Client: How does a small protein grip a site made of a beta strand flanked by helices and loops, where polar backbone groups lie among aromatic, greasy and charged side chains? The target is the formate dehydrogenase accessory protein FdhD from Mucilaginibacter sp. E4BP6, possibly just one domain of it.

Target: MVSLNEDTIPNLRNTERNFYTTSSCGVCGKGSINAIRTVSVYQDQQDDNFINAAILHELPTMLSKHQKVFADTGGLHASALFMPNGELLLVREDVGRHNALDKLIGAAINNNWLPLTKNILLLSGRASFELVQKAAMAGITVIAAVGAPSSLAVELANEFTITLIGFLRNERFNIYTAAHRILIADYETTH

Starting minibinder, 64 residues: QRTPYTVEFYVPYSDDEEAALAEIEAMAKEDLPGRTVIKRESRRERAPSGSGNRYYYVLTIVYR

Consultant: The starting design pairs its first strand with the target's, backbone to backbone, from binder E8 and Y10 to target I175 and F173. Its helix lies against target R172 and Y176. All the structures and outcomes here are computed at the interface, not measured. Each candidate swaps binder residues in the reference, the best design so far.

Client: What happens with V7I/D31N?

Consultant: A large predicted loss. In the reference, V7 in the first strand and D31 in the helix both rest against target Y176, and D31 hydrogen-bonds to it. Extra bulk or the lost charge could disturb that corner, but the candidate cannot be placed reliably, so the cause is uncertain.

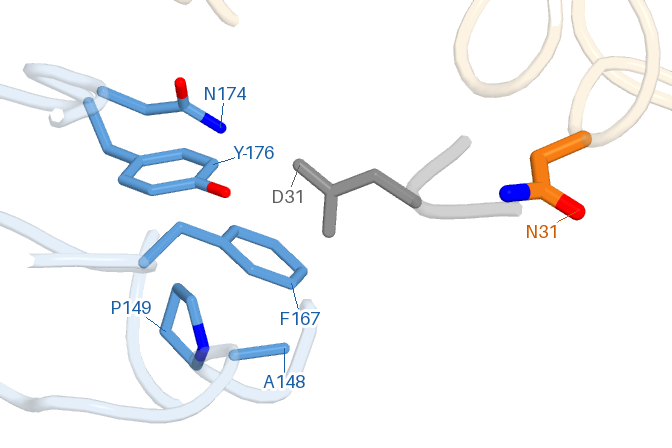
D31N overlaid on the earlier pose near target F167, N174 and Y176, with the old side chain gray, the new one orange and target residues blue. Here and below, any dashes link polar atoms that lie close in one sampled model; the text goes by what most predictions agree on, which may be fewer bonds.

Client: And T3L/F9Q?

Consultant: It comes out far behind in the prediction, with no dependable pose. Loop residue T3 has no lasting target contact, whereas F9 lies against target N174. Trading that ring for a flexible polar chain is the likelier cause.

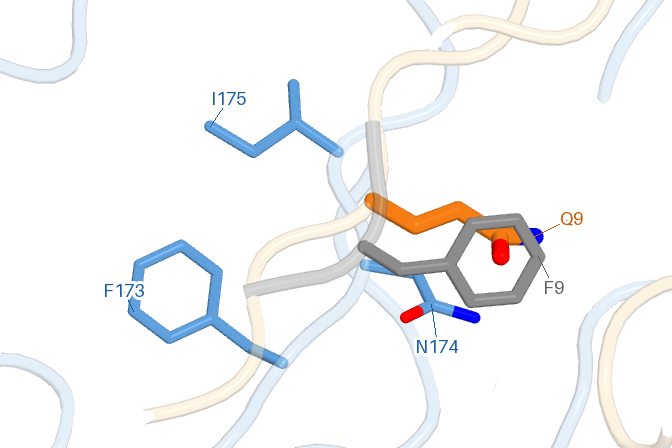
F9Q beside target F173, N174 and I175.

Client: How about V7G/M27F?

Consultant: This is predicted to bind much worse, and its placement is uncertain. Glycine removes the side chain that meets target Y176 and tends to loosen strands. Phenylalanine puts a rigid ring where the helix's pliable M27 leans on target R172. Either could be responsible.

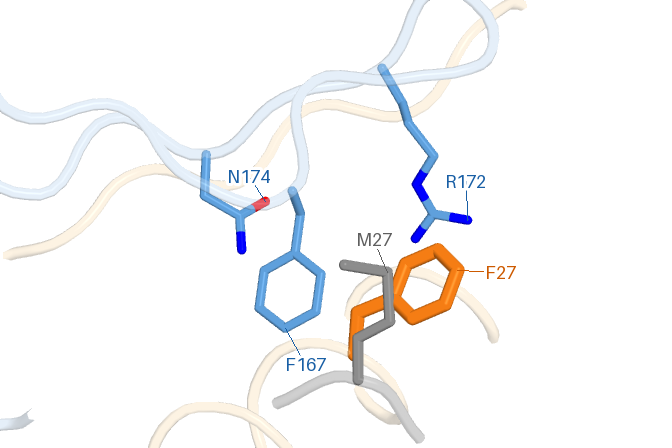
M27F overlaid on the earlier pose near target F167, R172 and N174.

Client: What does T3P/P48S do?

Consultant: The prediction is essentially unchanged. Position 3 still stays off the target. In a binder loop, P48 touches target A53 and A54, while serine instead hydrogen-bonds to target D186. Binder R54 also gains a salt bridge to target E171. These changes may simply offset each other, and the starting design remains the reference.

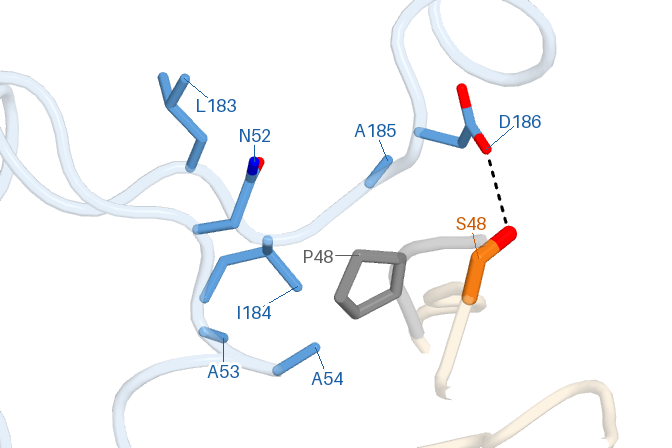
P48S among target A53, A54 and D186.

Client: What about P12L/S51L?

Consultant: A large predicted gain, and both swaps enter the reference. P12, in the first strand, only rests against target E171 and R172. Leucine has the backbone NH that proline lacks, and it forms a backbone hydrogen bond with E171, extending the strand pairing while still packing there. In the loop, S51 has no stable contact, but L51 offers a greasy side chain to target helix residues A54 and H57.

Binder R54 also pairs with target E171, and binder D31 bonds to target N174. Both swaps plausibly help, though their shares cannot be separated.

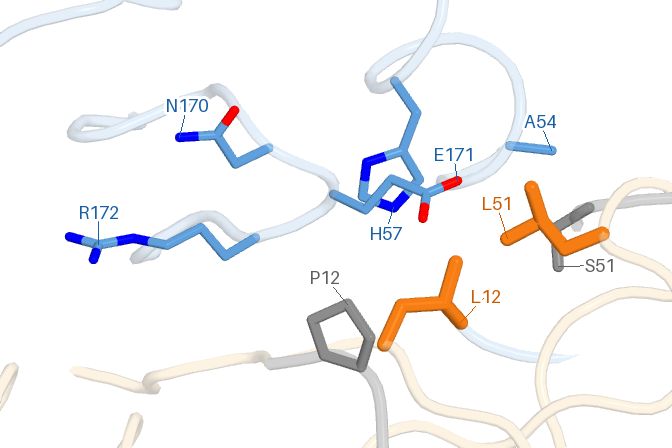
P12L/S51L with target A54, H57, E171 and R172.

Client: How does L12V/R46Y fare?

Consultant: The modelled interaction gets much weaker. The binder sits differently, and V12 only grazes target E171 and R172, without the backbone bond. In the second strand, position 46 hardly reaches target A185 as either residue. Valine has an NH too, so that alone evidently does not secure the pairing.

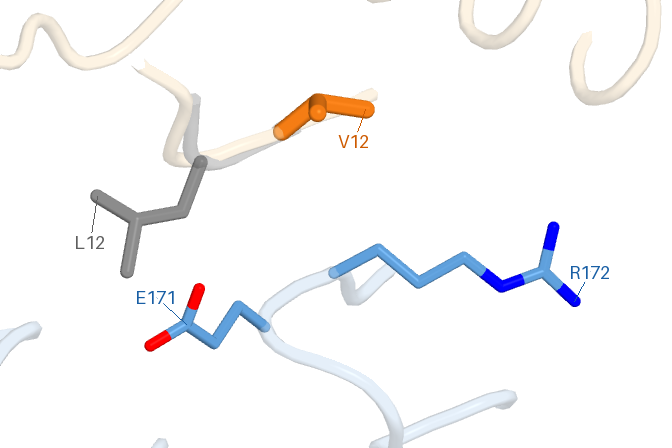
L12V near target E171 and R172, with the old binder overlaid on the new pose.

Client: And L12H/E23D?

Consultant: It is expected to be a much weaker binder. H12 keeps the backbone bond to target E171 but loses leucine's packing, and binder R54 loses its salt bridge there. In the helix, the shorter D23 gives up a faint contact with target R172. Leucine's shape may matter alongside its backbone, although E23D could contribute.

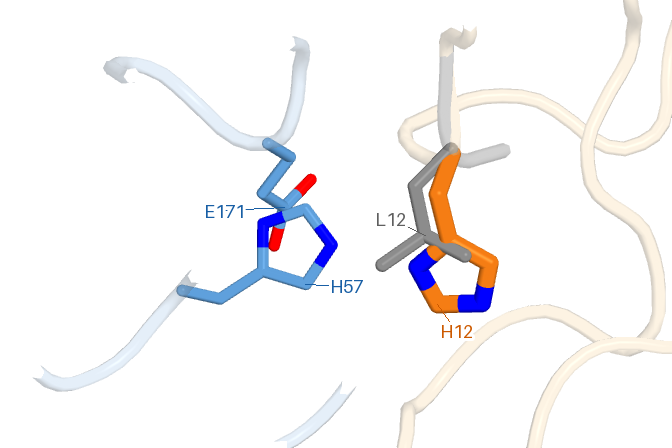
L12H with target H57 and E171.

Client: What comes of F9R/D31I?

Consultant: A large predicted loss, with no trustworthy pose. Arginine replaces the ring lying on target N174, and isoleucine cannot make D31's side-chain hydrogen bonds to target N174 and Y176. This fits the earlier losses involving these positions, without isolating either.

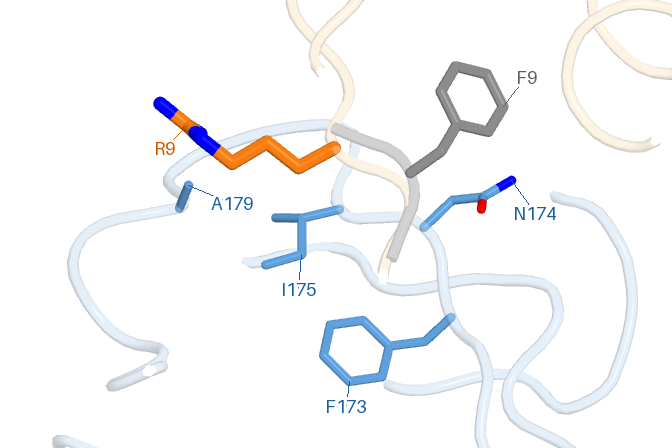
F9R overlaid on the earlier pose near target F173, N174 and I175.

Client: What about Y5F/A47R?

Consultant: It comes out behind in the prediction. Y5, in the first strand, lies across target helix residues V154, E155 and N158. Phenylalanine keeps only V154, suggesting that the hydroxyl suits the polar pair. In the loop, R47 loses alanine's light touch on target I184, and nearby P48 and S49 lose contacts too. A new salt bridge from binder R35 to target E155 apparently cannot compensate.

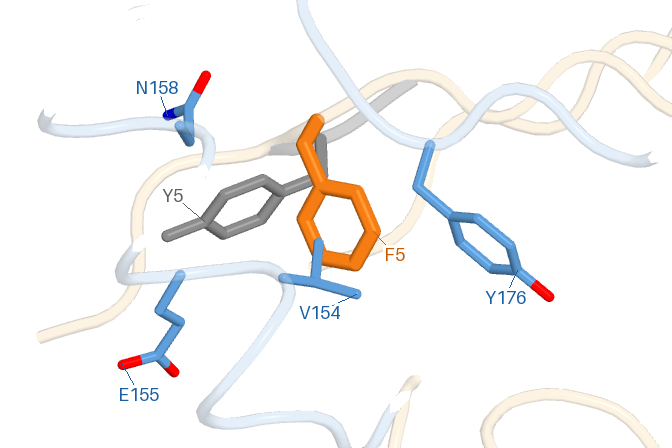
Y5F beside target V154, E155 and N158.

Client: And T6D/E23L?

Consultant: The modelled interaction weakens sharply, and no reliable pose emerges. T6 merely brushes target I175 and Y176, as E23 does target R172, so contacts explain little. Aspartate is a poor strand former and might unsettle the pairing strand.

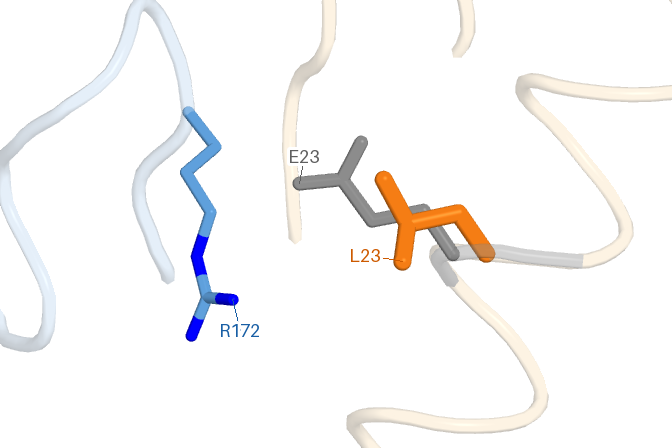
E23L overlaid on the earlier pose near target R172.

Client: How does Y5R/V7Y do?

Consultant: It is predicted to bind far worse. Y7 still meets target Y176, as valine does, but R5 only skims target E155 and N158 and leaves V154. A positive charge seems a poor substitute for the ring, though the bulkier Y7 may also cost something.

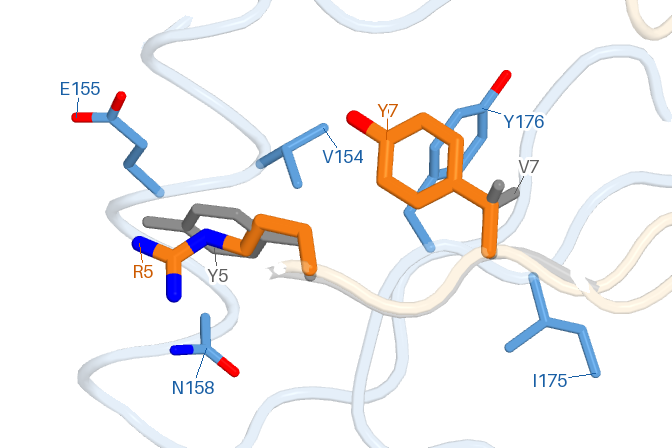
Y5R/V7Y near target V154, E155, N158 and Y176, with the old binder overlaid on the new pose.

Client: What happens with E8K/Y63W?

Consultant: Another large predicted loss. K8 retains the backbone bond to target I175, and W63, in the third strand, loses only a marginal contact with target V154. The contacts do not account for a drop this size.

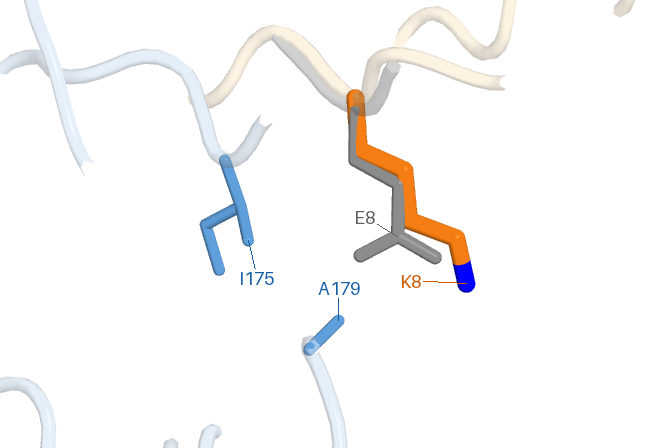
E8K beside target I175 and A179.

Client: And E8R/I61V?

Consultant: It comes out about level in the prediction, so the reference stands. R8 keeps the backbone bond and adds packing against target A179, while binder D31 loses its bond to target N174. Position 61, in the third strand, stays off the target. Since a positive charge is tolerated at position 8, suspicion for the previous loss shifts toward Y63W.

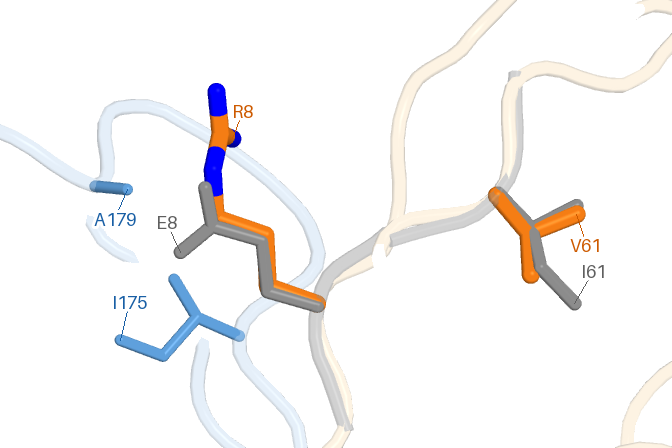
E8R/I61V, with target I175 and A179.

Client: What does E23R/V58I give?

Consultant: It is expected to be a stronger binder, and becomes the reference. Where E23 scarcely reaches target R172, R23 lies along it and hydrogen-bonds to the backbone of target N170. Arginine's long chain can stack against another arginine while donating to a backbone oxygen. Binder D31 trades its contacts with target Y176 for a salt bridge to R172. In the third strand, I58 just reaches target I184, unlike valine. R23 looks the larger contributor, but that is an inference.

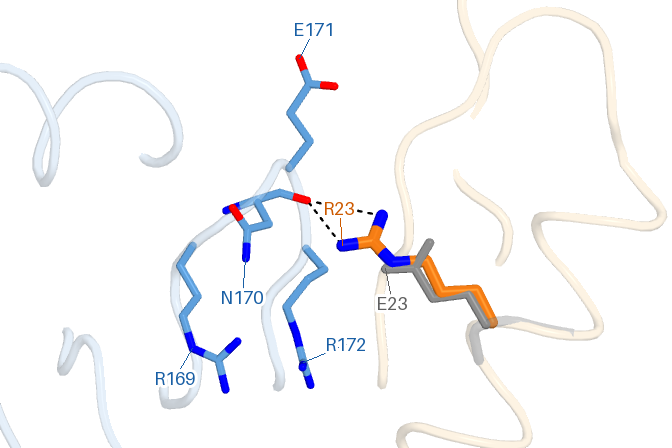
E23R near target N170 and R172, with the old binder overlaid on the new pose.

Client: How about Y5M/E8L?

Consultant: This falls far behind in the prediction, and the binder shifts to another pose. M5 loses all of tyrosine's contacts with the target helix, and L8 rests on target Y176 instead of pairing with I175. The missing ring may have anchored this end of the strand.

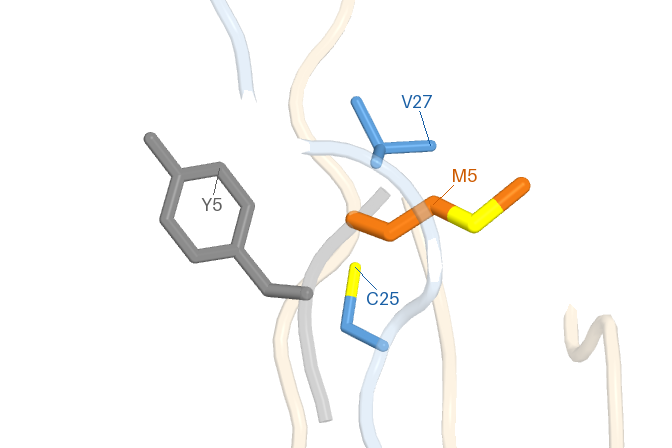
Y5M near target C25 and V27, with the old binder overlaid on the new pose.

Client: And Q1S/E8L?

Consultant: Predicted binding holds steady, and the reference is kept. Position 1 stays clear of the target, and L8 preserves the backbone bond to target I175. Leucine is therefore tolerated here, which points to Y5M as the cause of the previous loss.

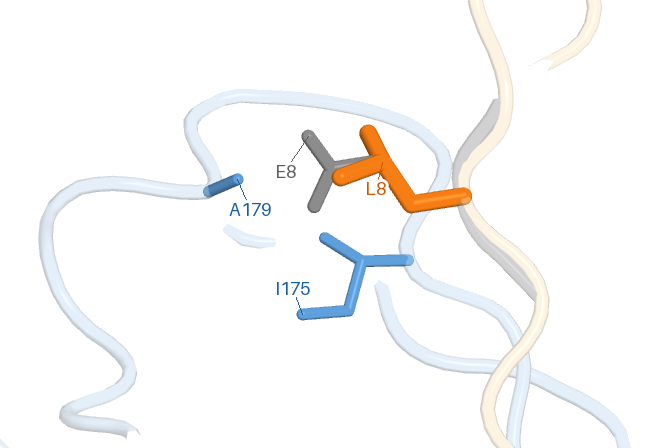
E8L beside target I175 and A179.

Client: What about P48S/G50S?

Consultant: There is no clear predicted change, so neither swap is kept. P48 nestles against target N52, I184 and A185, whereas S48 makes a backbone bond with I184 and a hydrogen bond to target D186. S50 adds only a glancing contact with target A54. Again, polar bonds seem to replace packing at about equal value.

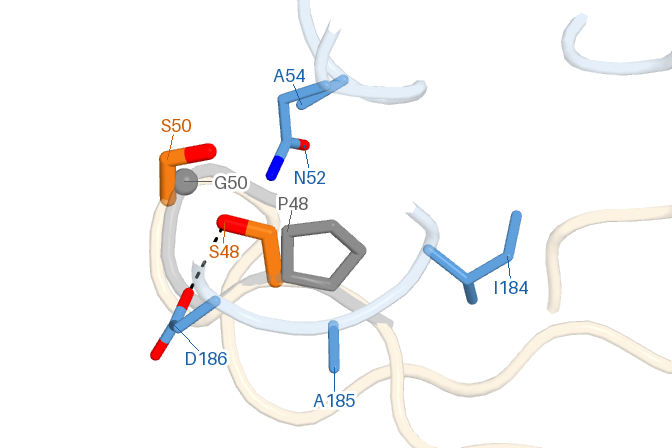
P48S/G50S near target A54, I184 and D186, with the old binder overlaid on the new pose.

Client: Which design is best overall?

Consultant: The one carrying P12L/E23R/S51L/V58I. It is predicted to bind far better than the start, with a confidently modelled interface.

Final sequence: QRTPYTVEFYVLYSDDEEAALARIEAMAKEDLPGRTVIKRESRRERAPSGLGNRYYYILTIVYR

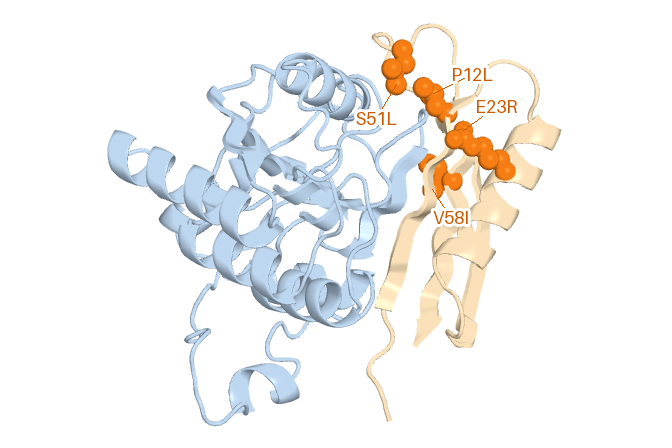
The final complex, with the target pale blue, the binder pale orange and side chains that differ from the start as orange spheres.

Client: So what does this target want from a binder?

Consultant: The predictions favor a strand whose positions 8, 10 and 12 pair with the backbone of target I175, F173 and E171. Position 8 accepts varied side chains, while 12 does best with leucine. Along that strand, they favor tyrosine at 5 against the target helix, compact valine at 7 on target Y176, and phenylalanine at 9 on target N174. Binder Y10 and Y56, never varied, cover target F173 and I184.

In the binder's helix, the preferred arrangement surrounds target R172 with arginine at 23, methionine at 27 and aspartate at 31. In the loop, leucine at 51 covers target A54 and H57, binder R54 pairs with target E171, and position 48 takes proline or serine.

The predictions argue against proline at 12, replacing Y5, F9 or D31, resizing V7, and introducing aspartate at 6 or tryptophan at 63. Because the swaps come in pairs, most of these cautions rest on shared evidence.